Researcher: The target is a KTSC domain-containing protein from a Saprospiraceae bacterium: MRHIGNIPHKNLVINVFKNDNKYILKVEIGPFEQVYKFLESDKIKGFQDIENLVNLEFTDSAFAIFDKMNAEYKKLII

The starting antibody Fv, numbered sequentially along each chain, is: VH: EVQLQQSGAELVKPGASVKLSCKASGYTFTDLYIYWVKQRPGQGPEWIGEIRAGNGKTKFNEKFKSKATLTVDKSSSTAYIQLSSLTSEDSAVYYCSSPVVSQGTHELNVYWGQGTTLTVSS VL: DVVMTQTPKFLLVSAGDRVTITCKASQSYSILMAWYQQKPGQSPKLLIYYLDNRQTGVPDRFTGSGYGTDFTFTISAVQAEDLAVYFCQQSSDYQWTFGGGTKLEIK

The two are predicted to dock like this:
């Protein structure tokens, strides 16, 4: 698995990897991560194509998911 | 460790414009977001807006959209805020700030400049 | 737009007292909540981020909590060096929003 780039963000750690014919988008905050895998295709051919997917709608949805993960995490550590 | 060094205090007349600076060091400048915050005495901070140093894209608090202009100079690792049509209501301390998430620990650090006092006086 | 309502505006307490400060947000992702301390003549200092994570070097007497739109910051036993103004803050992809602040004074 090869690191192809970092997408700077004010609250998230966002990195893109390539493994065989897949692009892997990792989004992290605190102890949590979300991983999205994309097969290489006409639409997904490089880092820039993945970076274009990481827009405000995507990051807003990622925060909503992380907020739910955090709620479950607290149940586990109490 | 990010360090943010702001320009010195300014005393200006109403109706003028002023340009305040924020020099960043200790990090890759083009990876930073630079935030600007206004704080009047005895009041909470107000977010003015942000600029992504790498591409110059900005977002603004609607209150400040016609008041403030944000720019960067990549060659000097410096961000600027220009405030126009100054009134006494613009007298405040202005901070630059930058949130940085550690790649290794995922710890959030928010770095602050020391502040620049702007006084608008007739 | 997010509106942050912080209460109380002022607290006068004795050393060792428990302090509680609340913020209500008009809308929120709780994981984007933070709390700041600002000592006289200084820039703000981040104490709590991601709702309840203490910044490195912040004593464990400082805690954050909350869900939905109601958030709480607590100092379990106030010390003299805690004299400051405290702010809640929410970051979103649209803007940063701060509470109005709570001035904490120690008898």
């Amino acid at each position: 698995m090869r690191h192809i780039g970092n997408i700077p963000h004010k609250n998230l750690v966002i990195n893109v990897f390539k493994n065989d014919n897949k692009y892997i988008l990792k989004v992290e905050i605190g102890p949590f991560e979300q991983v999205y895998k994309f097969l290489e295709s006409d639409k997904i051919k490089g880092f820039q194509d993945i970076e274009n997917l990481v827009n405000l709608e995507f990051t807003d949805s990622a925060f909503a998911i992380f907020d739910k993960m955090n709620a479950e995490y607290k149940k586990l550590i109490i | 460790e990010v360090q943010l060094q702001q320009s010195g205090a300014e005393l200006v007349k109403p109706g003028a414009s002023v340009k305040l600076s924020c020099k960043a060091s200790g990090y890759t400048f083009t990876d930073l977001y630079i935030y600007w915050v206004k704080q009047r005495p005895g009041q909470g901070p107000e977010w003015i807006g942000e600029i992504r140093a790498g591409n110059g894209k900005t977002k603004f608090n609607e209150k400040f959209k016609s008041k403030a202009t944000l720019t960067v100079d990549k060659s000097s690792s410096t961000a600027y805020i220009q405030l126009s049509s100054l009134t006494s209501e613009d007298s405040a301390v202005y901070y630059c700030s930058s949130p940085v998430v550690s790649q290794g620990t995922h710890e959030l650090n928010v770095y602050w400049g020391q502040g620049t006092t702007l006084t608008v006086s007739s | 737009d997010v509106v942050m309502t912080q209460t109380p505006k002022f607290l006068l307490v004795s050393a060792g007292d428990r302090v509680t400060i609340t913020c209500k947000a008009s809308q929120s992702y709780s994981i984007l909540m933070a709390w700041y301390q600002q000592k006289p003549g200084q820039s703000p200092k981040l104490l709590i981020y991601y709702l309840d994570n203490r910044q490195t070097g912040v004593p464990d007497r400082f805690t954050g909590s909350g869900y939905g739109t109601d958030f709480t910051f607590t100092i379990s036993a106030v010390q003299a060096e805690d004299l400051a103004v405290y702010f809640c803050q929410q970051s979103s992809d649209y803007q940063w929003t701060f509470g109005g602040g709570t001035k904490l004074e120690i008898k």

Where do they meet?

Modeller: On the target, VH covers the Pro8 to Asn11 loop and neighbouring strands, while VL reaches that loop, Ile29, Phe32 and the helical stretch from Leu56 to Lys74. All structures and binding outcomes here are computed, not measured.

Researcher: Is binding impaired by VH H106N with VL L51A?

Modeller: No, it's predicted to be preserved. In CDR-H3, Asn106 gives up histidine's packing on the target's Val13 and Glu28 but keeps the hydrogen bond to Gly30's backbone. VL Leu51 only grazed the target, so probably had little to lose. The starting Fv remains the working design.

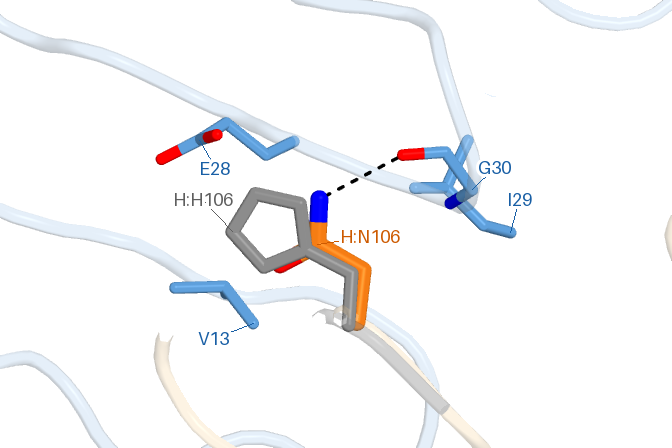
VH H106N by the target's Val13, Glu28 and Gly30, with the old side chain gray, the new orange and target residues blue. Here and below, any dashes link polar atoms that lie close in one sampled model; the description keeps to bonds found in a majority of the models.

Researcher: With VL D52F, would the binder hold on more firmly?

Modeller: No, less firmly, the model predicts. Asp52 in CDR-L2 forms a salt bridge with the target's Lys74, which uncharged phenylalanine cannot make. That probably explains it, though no reliable pose emerges.

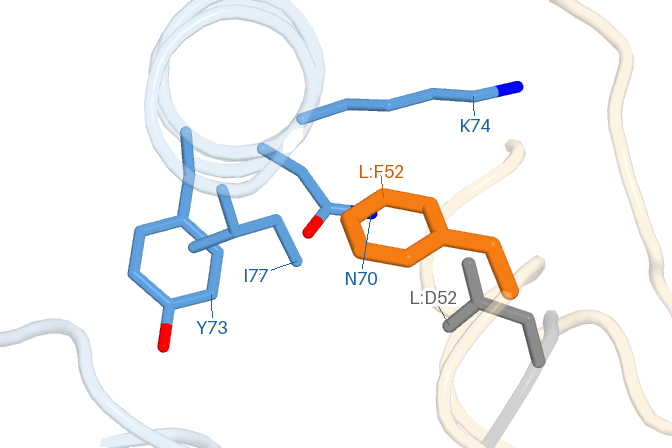
VL D52F by the target's Asn70 and Lys74.

Researcher: Assess whether VL I31R with Y50V gains or loses affinity.

Modeller: It's predicted to lose affinity, with an uncertain pose. Ile31 in CDR-L1 nestles against the target's Ile29, Phe32 and Phe66, an oily patch ill suited to a charge. Valine also cannot replace Tyr50's hydrogen bond to the target's Asn11 backbone. Either edit could be responsible.

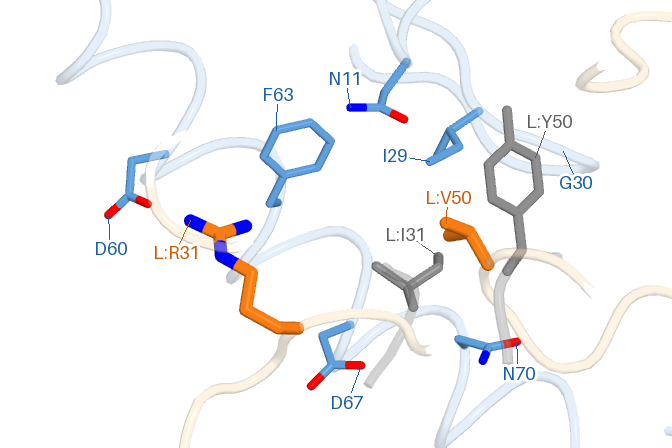
VL I31R and Y50V laid onto the earlier pose, near the target's Asn11, Ile29 and Phe63.

Researcher: Do VL Y29L and Y50L impair binding?

Modeller: No, predicted binding holds, and the working design stays. Leu29 loses tyrosine's contacts with the target's Asp60, Phe63 and Ala64; Leu50 loses the Asn11 bond but still touches Ile29. New contacts may compensate, including a salt bridge from VL Asp93 to the target's Lys10.

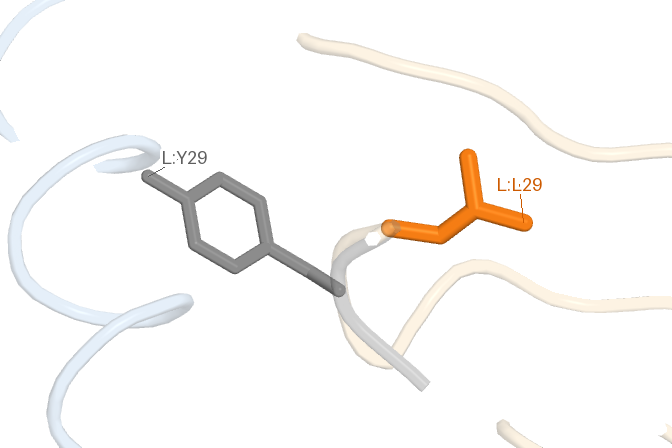
VL Y29L, with the old binder laid onto the new pose and no target residue close enough to draw.

Researcher: Would VH P99Q with VL I31S give a firmer hold?

Modeller: No, a weaker one is expected, with no dependable pose. Pro99 rests against the target's Lys10 and may stiffen CDR-H3, while serine is small and polar for Ile31's hydrophobic patch. Their effects can't be separated.

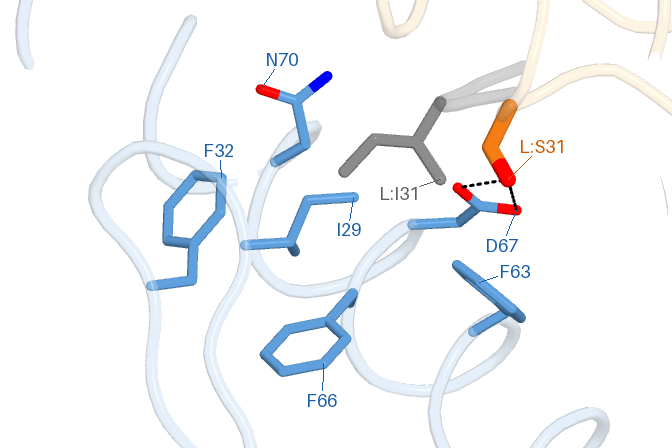
VL I31S by the target's Ile29, Phe32 and Phe66.

Researcher: Is VL L32K with L51T likely to gain or lose affinity?

Modeller: To lose it, by prediction, and the pose is unresolved. Leu32 lies against the target's Asn11 and Phe63, where burying lysine could be costly. Leu51 makes little contact, so I suspect the lysine.

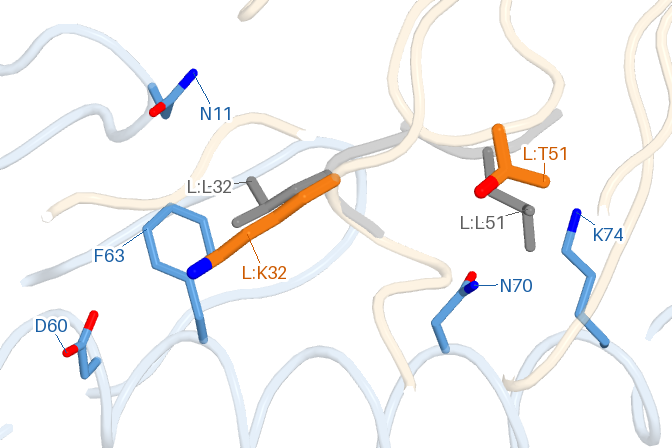
VL L32K and L51T near the target's Asn11, Phe63 and Asn70.

Researcher: Is binding impaired by VL Y29I with S91V?

Modeller: Yes, predicted binding is impaired, and no trustworthy pose results. Ser91 in CDR-L3 hydrogen-bonds to the target's Asn11, which valine's side chain cannot do. Position 29 tolerated leucine, though branched isoleucine may fit differently beside the helix.

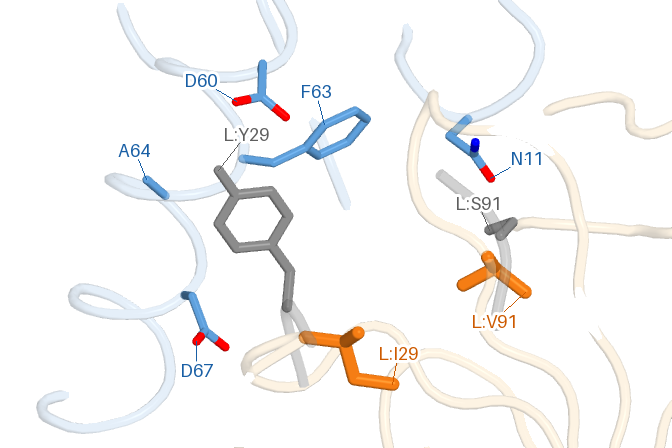
VL Y29I and S91V laid onto the earlier pose, near the target's Asn11, Asp60 and Phe63.

Researcher: Would VL S30A with D52L hold the target more firmly?

Modeller: Less firmly, in the model, with the pose in doubt. Alanine lacks the hydroxyl Ser30 offers the target's Asp67, and leucine cannot pair with Lys74. Losing that charge pairing may again matter.

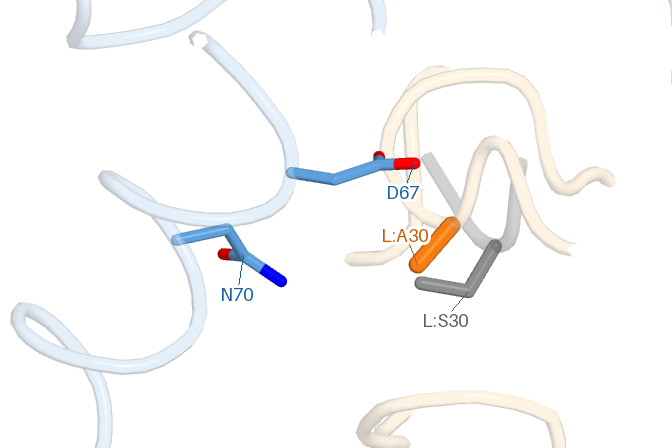
VL S30A by the target's Asp67 and Asn70.

Researcher: Assess VH V101M with Q103F.

Modeller: Affinity is predicted to fall. Val101 sits against the target's Asn11 and Val13, and Gln103 brushes Asn6, Val13 and Asn15. Larger hydrophobic groups may crowd this partly polar surface, but there's no reliable pose to check.

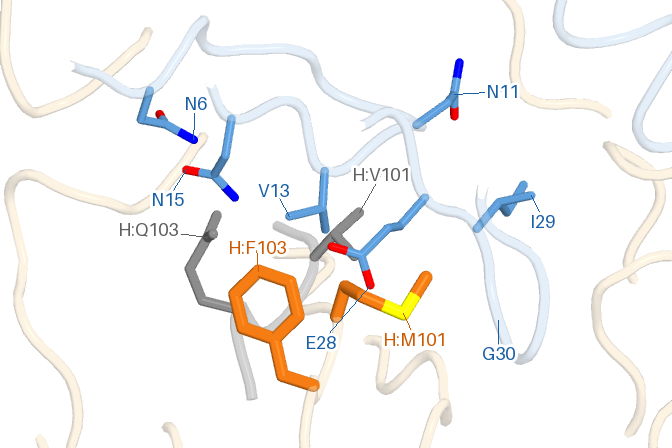
VH V101M and Q103F near the target's Asn6, Asn11 and Val13.

Researcher: Do VH Y33W and G104V impair binding?

Modeller: Not at all; it's predicted to be enhanced. In CDR-H1, Tyr33 covered the target's His9 and Lys10, and tryptophan's broader ring also reaches Pro8, which VH Asp31 stops touching. Position 104 makes no stable contact either way, so tryptophan is the likelier cause, though it isn't isolated. Both edits enter the working design.

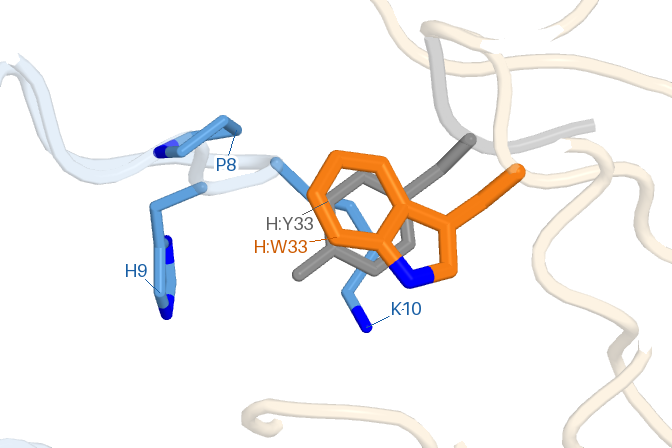
VH Y33W by the target's Pro8, His9 and Lys10.

Researcher: Would adding VL L32K and D52F tighten the hold?

Modeller: No, the predicted hold is far weaker, with no credible pose. The pair puts a charge beside the target's Phe63 and removes the Lys74 salt bridge, so two penalties may be adding up.

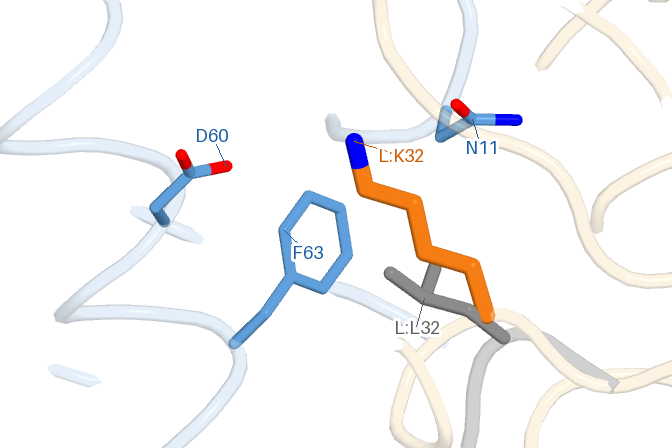
VL L32K by the target's Asn11, Asp60 and Phe63.

Researcher: Does VL Y94R gain or lose affinity?

Modeller: It's predicted to gain. This CDR-L3 arginine keeps tyrosine's packing on the target's Leu56 and adds a salt bridge to Asp60, although VL Tyr29 loses a hydrogen bond there. A long side chain with a positive tip seems to suit both neighbours. It joins the working design.

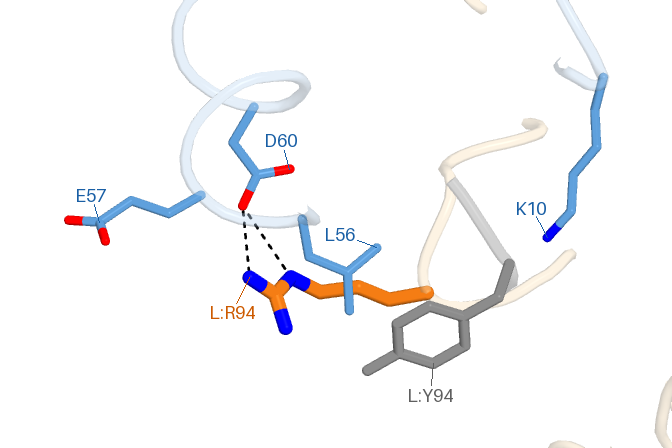
VL Y94R by the target's Leu56, Glu57 and Asp60.

Researcher: Is binding impaired by VH Y35G with VL L32Y?

Modeller: Yes, in the prediction. Glycine removes Tyr35's packing and hydrogen bond with the target's Lys10. Tyr32 keeps leucine's Phe63 contact but loses Asn11, and neighbouring VL Ile31 slips off Phe32. Either edit could be costly.

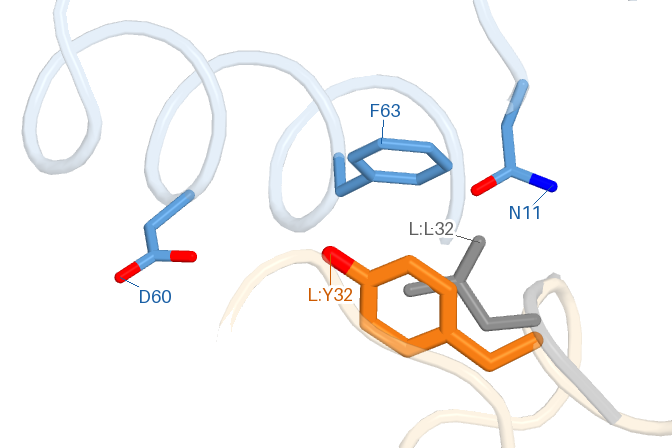
VL L32Y by the target's Asn11, Asp60 and Phe63.

Researcher: With VL I31L, would the hold be firmer?

Modeller: No, about as firm, the model says. Leucine keeps the contacts with the target's Ile29, Phe32 and Asp67, and adds Phe66 and Asn70. A similar hydrophobic side chain apparently serves equally well. The working design keeps isoleucine.

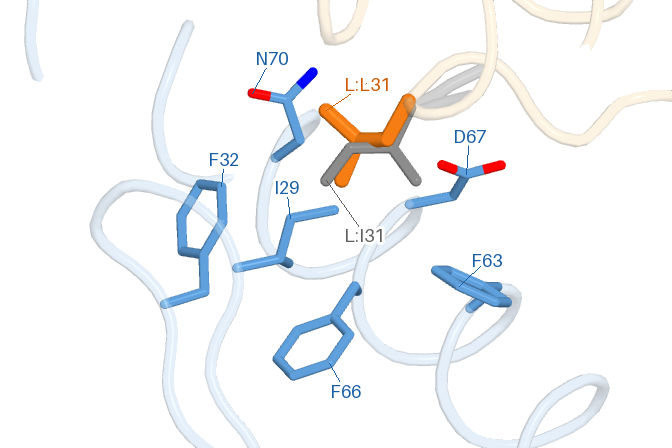
VL I31L by the target's Ile29, Phe32, Phe66 and Asp67.

Researcher: Assess VH S102N with VL Y50H.

Modeller: A gain in affinity is predicted. His50 still lies against the target's Ile29, but hydrogen-bonds to Asn11's side chain where tyrosine reached its backbone. Position 102 only skims Val13 before and after. The smaller polar ring may fit better, though credit stays shared. Both edits go into the working design.

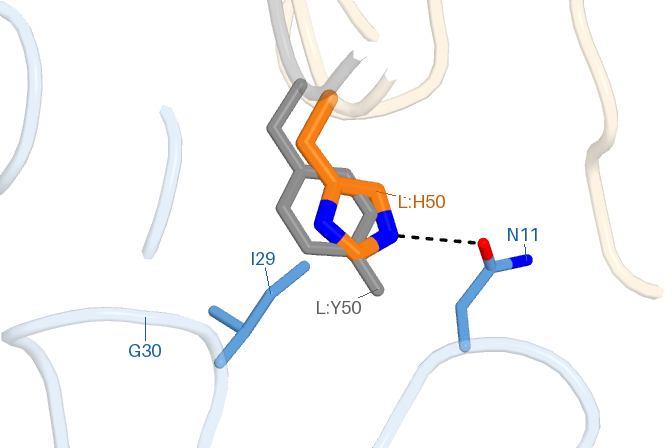
VL Y50H by the target's Asn11, Ile29 and Gly30.

Researcher: Do VH A53P and VL Y29F impair binding?

Modeller: No, it's expected to be preserved. Phe29 keeps tyrosine's packing on the target's Asp60 and Phe63 and adds Ala64, so the hydroxyl looks dispensable. VH position 53 has no lasting contact with either side chain. Neither edit is kept.

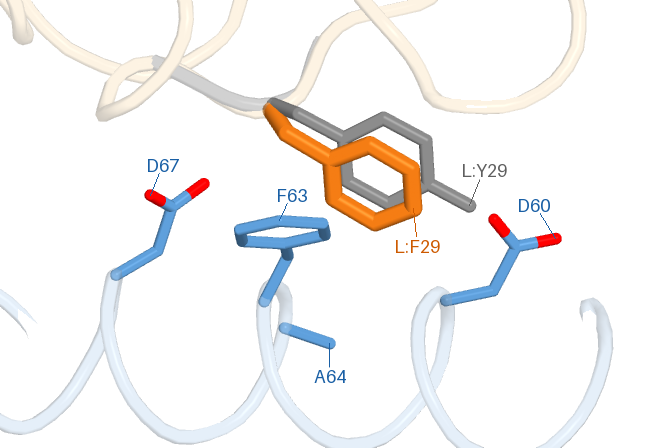
VL Y29F by the target's Asp60, Phe63 and Ala64.

Researcher: Would VH W33E with VL L32W hold on more firmly?

Modeller: No, far less firmly, by prediction. Glu33 only grazes the target's Pro8, abandoning His9 and Lys10. Trp32 adds Leu12 and Ile29 to leucine's contacts, but that either fails to compensate or brings its own strain.

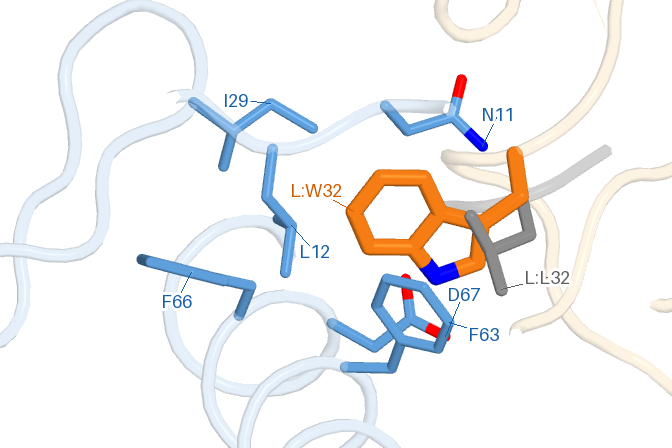
VL L32W by the target's Asn11, Leu12, Ile29 and Phe63.

Researcher: Is VL H50E likely to gain or lose affinity?

Modeller: A large loss is predicted. Glutamate still touches the target's Ile29 but drops the Asn11 hydrogen bond. Leucine lacked that bond too and was tolerated in an earlier pair, so I infer that a negative charge against this hydrophobic spot is the larger problem.

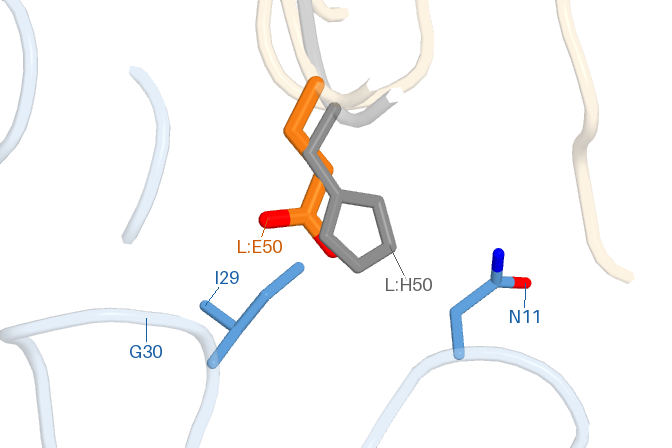
VL H50E by the target's Asn11, Ile29 and Gly30.

Researcher: Which design is best overall?

Modeller: The one carrying VH Y33W, S102N and G104V with VL Y50H and Y94R. It's predicted to bind far better than the start, with a confidently modelled interface: VH: EVQLQQSGAELVKPGASVKLSCKASGYTFTDLWIYWVKQRPGQGPEWIGEIRAGNGKTKFNEKFKSKATLTVDKSSSTAYIQLSSLTSEDSAVYYCSSPVVNQVTHELNVYWGQGTTLTVSS VL: DVVMTQTPKFLLVSAGDRVTITCKASQSYSILMAWYQQKPGQSPKLLIYHLDNRQTGVPDRFTGSGYGTDFTFTISAVQAEDLAVYFCQQSSDRQWTFGGGTKLEIK

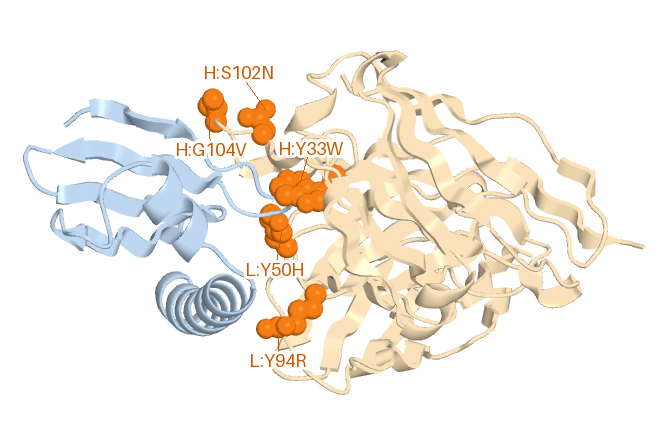
The final complex, with the target pale blue, the binder pale orange and side chains that differ from the start as orange spheres.

Researcher: What does this target want from a binder?

Modeller: The predictions favor a broad aromatic at VH 33 over the target's Pro8 to Lys10, with VH Tyr35 and Glu50 engaging Lys10. Around the target's Asn11, they favor VL His50 and Ser91 as neutral hydrogen-bond partners. The target's Ile29, Phe32 and Phe63 suit medium hydrophobic side chains at VL 31 and 32. Along the helix, complementary charges are favored: VL Arg94 for Asp60, and VL Asp52 for Lys74. VL 29 is more forgiving.

The clearest things to avoid are glutamate at VL 50 and losing the charge at VL 52. Charges at VL 31 or 32, bulky rings at VL 32, stripping the rings from VH 33 or 35, and enlarging VH 101 and 103 also look unfavorable, though that evidence comes from paired edits.